The target is a bacterial desulfoferrodoxin ferrous iron-binding domain-containing protein.

Target sequence: MSDRREFLKISLAAAAGMAAAHVLPASAESAALPDGIVYSAEKPGKWSEKVKSHAPVATVNGNKVSVKTEHGMSEEHYIVRHTLVSKTGEVLGEKTFHPSDKEAVSVFEIPAGHTALFATSFCNKHDFWVTAFTI

Starting minibinder sequence: HQRRARLTFEELREFVRRLARERGVDYELIERLMDEYGPLFEDPEELRRELVRRLGRVGLEAALPFQGLFERAVYDAEQEARRRRRRRRQ

Predicted complex (target, then binder):
Amino acid sequence: MSDRREFLKISLAAAAGMAAAHVLPASAESAALPDGIVYSAEKPGKWSEKVKSHAPVATVNGNKVSVKTEHGMSEEHYIVRHTLVSKTGEVLGEKTFHPSDKEAVSVFEIPAGHTALFATSFCNKHDFWVTAFTI
Amino acid sequence: HQRRARLTFEELREFVRRLARERGVDYELIERLMDEYGPLFEDPEELRRELVRRLGRVGLEAALPFQGLFERAVYDAEQEARRRRRRRRQ
């Protein structure tokens, strides 16, 4: 049962990877398609006044990184989730916040073999933000 | 139990489909794969993590927009589940 489930997960991931490569064949076309989905300090789009409170800040210390979004937390408006993402787009770590959390801070382990990574921060009102950083 | 606090597979699929249409992103093949294999996962959040993780292997510029859509879809579905619980208490 668990072997079949793992085999099907591997098969699904392989098919999705092939489908994504087929559907998004050119990086220039891919970059053009996702307008209004991914925000950053370099490309804040319609959120140009929200950069300081929404672009996550990554601080590397040894084999760990602290990710902080300087944002308030309330039921109506909060940072929902952080992730750590590799240069190939693989999610290496994740933390989901609760609105009652006092601050949006995550600590992730940095796997060996990376020279750069991406911290992401999702706000329920102001969308998905990414900050690149070097190790 | 996890049912109340967690996204169902059908809710995730519906929100991903809606967001993909609204954003002009073609998720047709991904949606077919979610339909065909999704029920084999016990936890829709496990499926979301695997799909995002595996889609990331094709490149960062493709993976981040898909992750952004999934983050929105997961949040919206969880808010809908919360609203349904409040209505049932009335």
């Amino acid at each position: 049962m668990s072997d079949r489930r793992e085999f099907l997960k591997i098969s699904l991931a392989a098919a999705a990877g092939m489908a994504a490569a087929h559907v998004l064949p050119a990086s220039a076309e891919s970059a053009a398609l996702p307008d209004g989905i991914v925000y950053s300090a370099e490309k804040p789009g319609k959120w140009s006044e929200k950069v300081k409170s929404h672009a996550p800040v990554a601080t590397v210390n040894g084999n760990k990184v602290s990710v902080k979004t300087e944002h308030g937390m309330s039921e109506e408006h909060y940072i929902v989730r952080h992730t750590l993402v590799s240069k190939t787009g693989e999610v290496l770590g994740e933390k989901t916040f609760h609105p009652s959390d006092k601050e949006a801070v995550s600590v992730f382990e940095i796997p060996a073999g990376h020279t750069a990574l991406f911290a992401t921060s999702f706000c329920n009102k102001h969308d998905f933000w990414v900050t690149a950083f070097t190790i | 139990h996890q049912r109340r606090a967690r996204l169902t597979f059908e809710e995730l699929r519906e929100f991903v489909r809606r967001l993909a249409r609204e954003r002009g992103v073609d998720y047709e093949l991904i949606e077919r794969l979610m339909d065909e294999y999704g029920p084999l996962f016990e936890d829709p959040e496990e499926l979301r993590r695997e799909l995002v993780r595996r889609l990331g292997r094709v490149g960062l510029e493709a993976a981040l927009p898909f992750q952004g859509l999934f983050e929105r879809a997961v949040y919206d579905a969880e808010q809908e589940a919360r609203r349904r619980r409040r209505r049932r208490r009335q």

All structures and outcomes here are computed rather than measured, so real binding may differ.

With V52A, the binder is predicted to hold the target about as well as the starting design, which remains the incumbent. V52, in binder helix 3, only grazes target V91, and alanine makes no lasting contact. So light a touch appears dispensable.

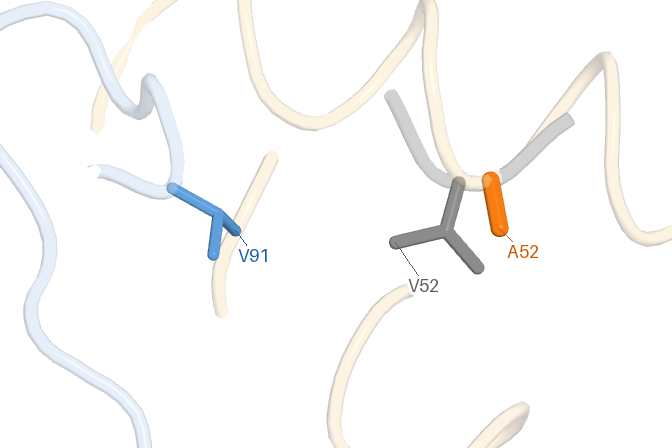
V52A beside target V91, with the old side chain gray, the new one orange and target residues blue. These views use one predicted model apiece and draw its polar contacts as dashes; a bond that most other predictions lack is treated as absent in the text.

Predicted binding by the E61L/L64M variant trails far behind the incumbent's. In binder helix 4, E61 has no steady partner, while L64 nestles against hydrophobic target residues V85, F128 and V130. Flexible methionine may fit that patch poorly, but the variant cannot be placed reliably, so neither mutation can be blamed alone.

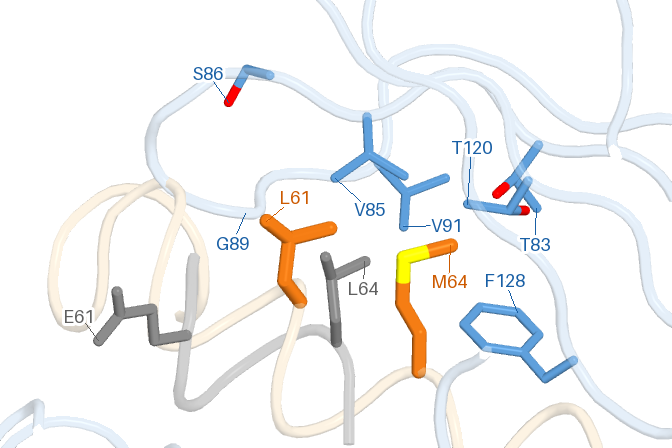
E61L/L64M laid onto the earlier design's pose, near target residues including V85, T120 and F128.

The G59Y/G68L variant forms a much weaker modelled complex than the incumbent. The binder's loop residue G59 brushes target T88, and G68 in helix 4 skims target I37 and F128. Bulky replacements may lack room, though no dependable binding geometry emerges to show this.

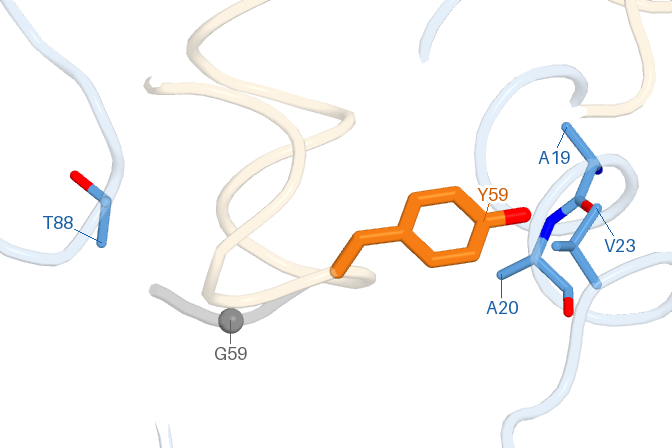
G59Y with target A19, A20, V23 and T88.

When it comes to L60I/Q67L, predicted binding gets better, and this variant becomes the incumbent. In helix 4, I60 keeps leucine's contact with target F118 and exchanges target G89 for K87. L67 gives up glutamine's hydrogen bond to target T83 but stays against target F128, whose ring may prefer a nonpolar neighbour. The binder also shifts, bringing its R49 against target V91 and its V52 against target G89. Either mutation could be responsible.

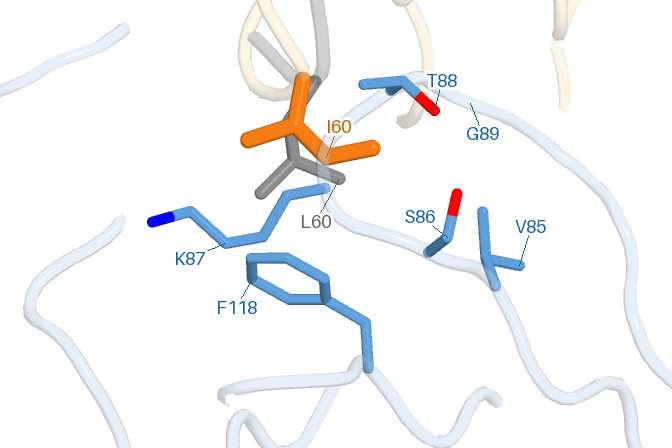
L60I among target residues including K87, G89 and F118.

The expected outcome for E71Q, compared with the incumbent, is a wash, and it is not kept. E71 in helix 4 forms a salt bridge with target R81 and rests against target F122 and F128. Neutral glutamine retains only F122, suggesting that the charge is not essential.

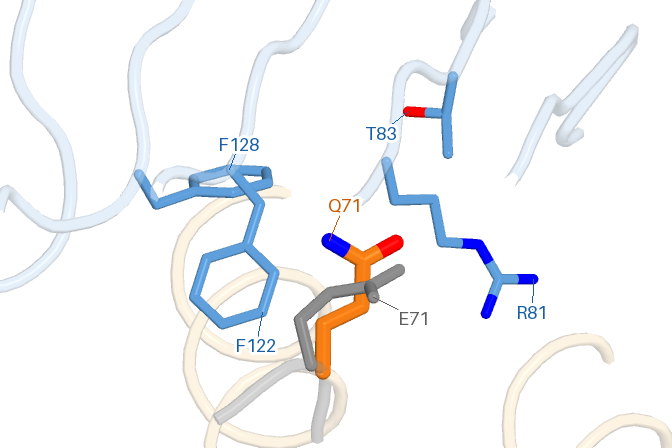
E71Q near target R81, F122 and F128, with the old binder laid onto the new pose.

Mutant R3M/E45D shows enhanced binding in the prediction and becomes the incumbent. Binder loop position 3 has no stable target contact before or after. In helix 3, the shorter D45 keeps glutamate's salt bridge to target R81 and remains near the like-charged target E94. As the binder shifts, its R48 settles against target R81 and its R72 hydrogen-bonds to the backbone of target C123. These indirect changes may help, but the mutations' shares cannot be separated.

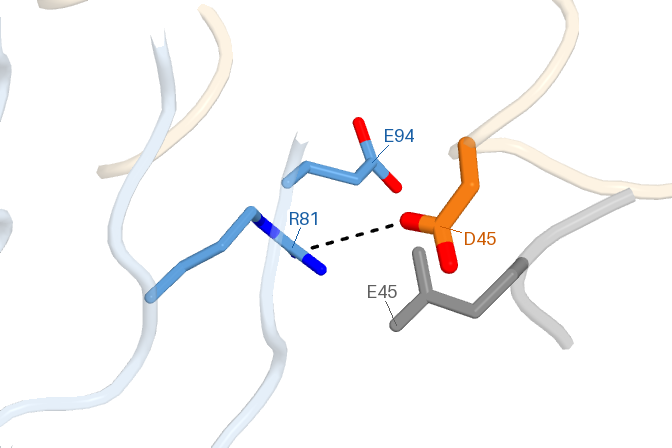
E45D with target R81 and E94.

With I60G, the binder is predicted to grip far more loosely than the incumbent. Glycine makes a backbone hydrogen bond to target T88 but has no side chain to lay against target K87 and F118. Binder V25 also leaves target I37. Lost nonpolar contact is a likely cause, and glycine may destabilize helix 4 as well.

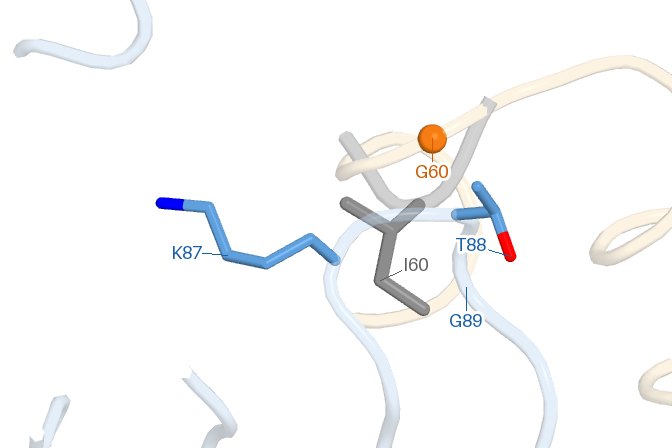
I60G near target K87, T88 and G89, with the old binder laid onto the new pose.

Computed binding by the L69V variant trails the incumbent's. L69 in helix 4 only brushes target I37, whereas valine sits firmly against it, and binder R72 loses its hydrogen bond to target C123. These contacts do not clearly explain the loss; valine's lower helix propensity may contribute.

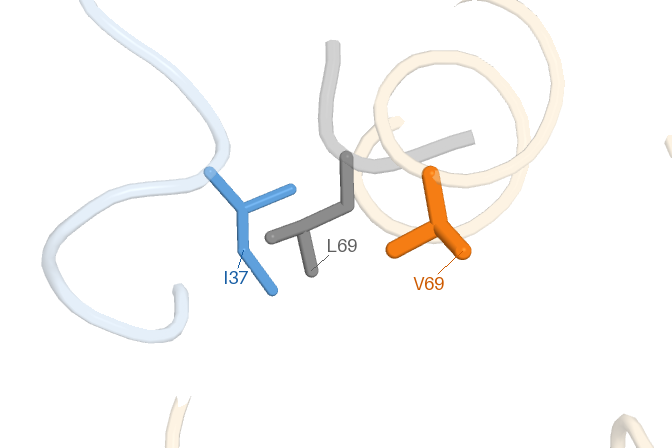
L69V beside target I37.

The complex with the R49F/L64Y variant is expected to be much weaker than the incumbent's. In helix 3, F49 still touches target V91 and E94 but cannot form arginine's salt bridge to E94. In helix 4, Y64 keeps leucine's current partners, target F118 and V130, and adds V38. The binder shifts, and its R23 and V25 lose their hold on target I37. The lost charge, the added bulk or both may be at fault.

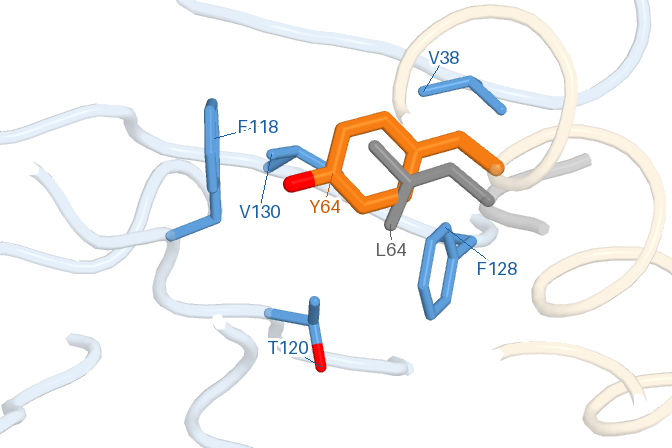
L64Y among target V38, F118, T120, F128 and V130.

As for P65Q, predicted binding improves, making this variant the incumbent. P65 in helix 4 lies against target L33 and V38, while glutamine meets target I37 instead. Binder V52 gains target V91, although binder R72 loses its bond to target C123. Replacing proline restores a backbone amide hydrogen, which may let the helix settle more favorably.

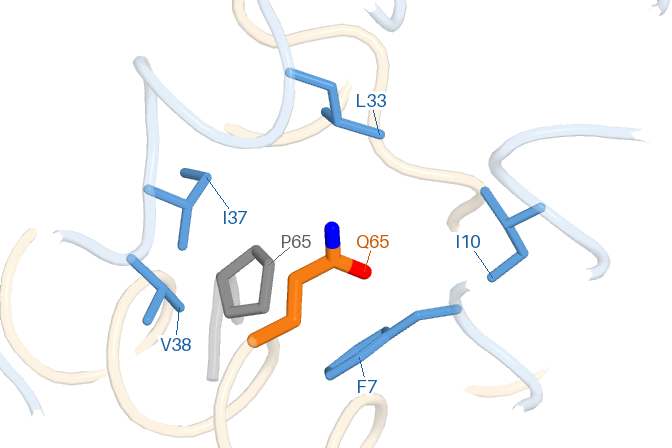
P65Q with target residues including L33, I37 and V38.

The computed outcome for R49H/Q65W is a large loss against the incumbent. H49 stays on target V91 but replaces the salt bridge to target E94 with a hydrogen bond. W65 spreads over target L33, P34, I37 and V38 and hydrogen-bonds to the P34 backbone. Meanwhile, binder R23 leaves target I37 and binder L64 leaves target V130. The broader footprint apparently fails to offset what is lost, though neither mutation is tested alone.

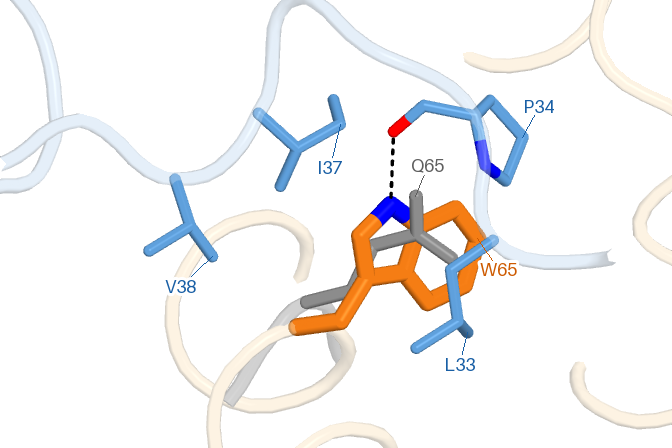
Q65W near target L33, P34, I37 and V38, with the old binder laid onto the new pose.

Mutant E71Q, now made on the current incumbent, leaves predicted binding essentially preserved and is not adopted. Glutamine keeps target F122, loses target F128 and trades the salt bridge with target R81 for a hydrogen bond. Target D127 switches its salt bridge from binder R72 to binder R23. Again, the charge at position 71 seems optional.

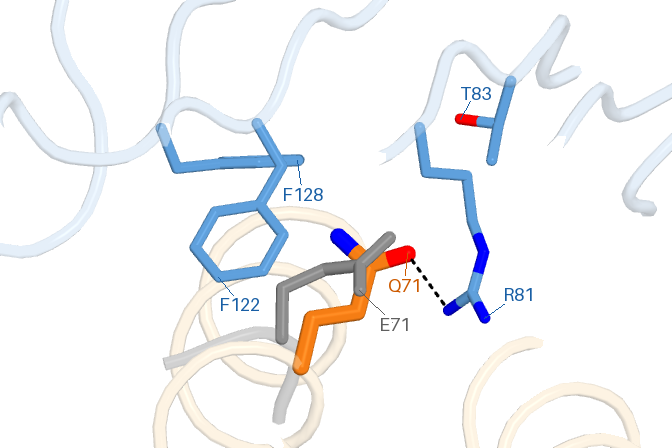
E71Q with target R81, T83, F122 and F128.

With R53Q/E71D, the binder is expected to bind much like the incumbent, which stays. Position 53 in helix 3 bonds to target G89 backbone to backbone, which glutamine does just as arginine does. The shorter D71 keeps target F122 but no longer reaches R81 or F128. A new hydrogen bond from binder R48 to target T83 may compensate.

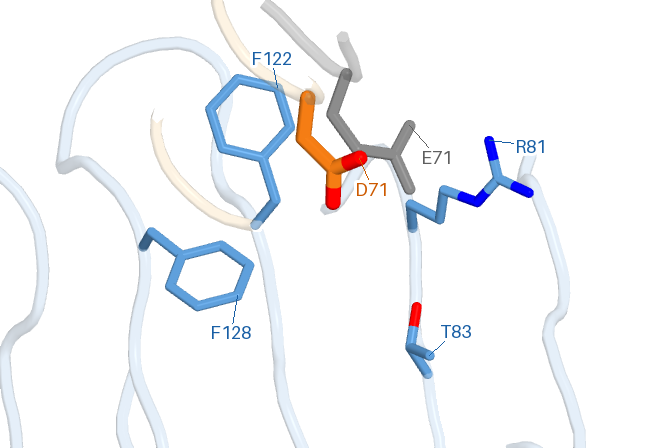
E71D with target R81, T83, F122 and F128.

Modelled binding by the G24V variant falls far short of the incumbent's. Neither residue at this binder loop position steadily touches the target, yet the binder docks differently. Direct contacts offer no explanation. Glycine may permit a backbone turn that valine resists, positioning binder R23 and V25 against target I37.

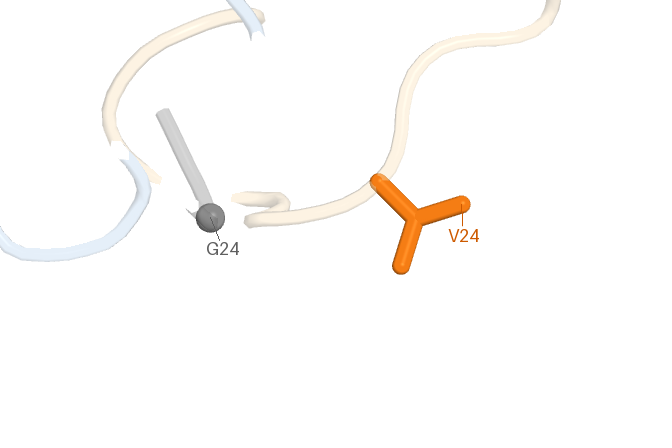
G24V, with the old binder laid onto the new pose and no target residue close enough to draw.

The complex with the E61D/R72Q variant is predicted to be about as tight as the incumbent's, so neither mutation is carried forward. Binder position 61 still has no steady partner. In helix 4, Q72 remains against target F122 but loses arginine's hydrogen bond to the target N124 backbone and its salt bridge to target D127. Binder R23 takes over D127, perhaps cushioning the change.

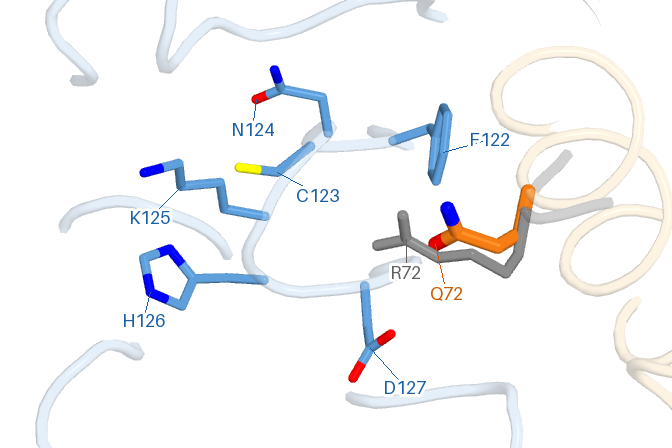
R72Q beside target residues including F122, N124 and D127.

When it comes to R57F/L69H, predicted binding gets much worse than the incumbent's. Position 57 in helix 3 only grazes target T88 with either side chain. H69 turns leucine's light touch on target I37 into close contact with P34 and I37, including a hydrogen bond to the P34 backbone. The binder shifts, and its L64 exchanges target V130 for V85. As with L69V, closer contact here goes unrewarded, although R57F may share the blame.

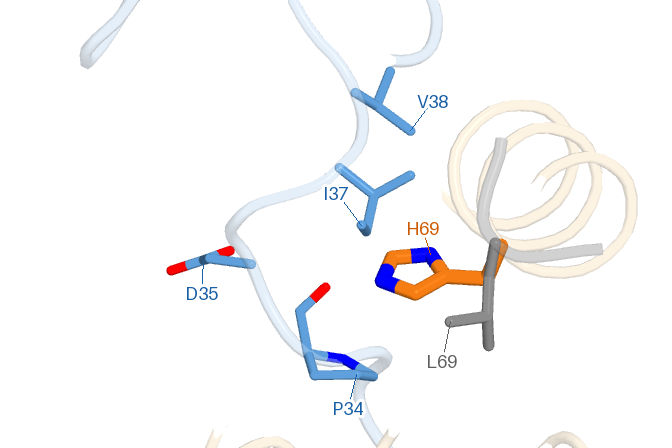
L69H near target P34, D35, I37 and V38, with the old binder laid onto the new pose.

The best design overall carries R3M/E45D/L60I/P65Q/Q67L. It is predicted to bind far better than the starting design, with a confidently modelled interface.

Final sequence: HQMRARLTFEELREFVRRLARERGVDYELIERLMDEYGPLFEDPDELRRELVRRLGRVGIEAALQFLGLFERAVYDAEQEARRRRRRRRQ

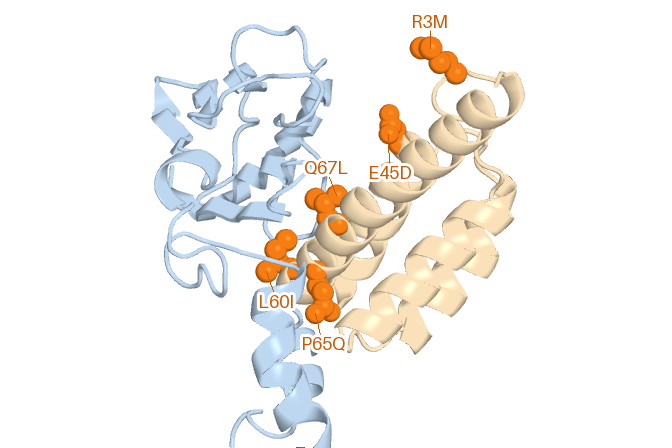
The whole final complex, with the target pale blue, the binder pale orange and side chains that differ from the start as orange spheres.

Against this target, the predictions favor medium-sized aliphatic side chains along binder helix 4: I60 on target K87 and F118, L64 on target F118 and V130, and L67 on target F128. Glutamine is preferred to proline at binder position 65, beside target I37. Further along, binder Y75 covers target Y78, V80, F122 and N124, though it is never varied. Binder positions 71 and 72 tolerate neutral glutamine, and every variant there keeps contact with target F122.

On binder helix 3, the favored design pairs opposite charges, D45 with target R81 and both R48 and R49 with target E94. It also keeps binder R23 and V25 on target I37, with glycine between them. The predictions argue against replacing that glycine with valine, removing the side chain at binder position 60, or putting valine at 69. They also suggest caution with bulk at binder positions 59, 64, 65 and 68 and with replacing R49, although that evidence comes only from paired mutations.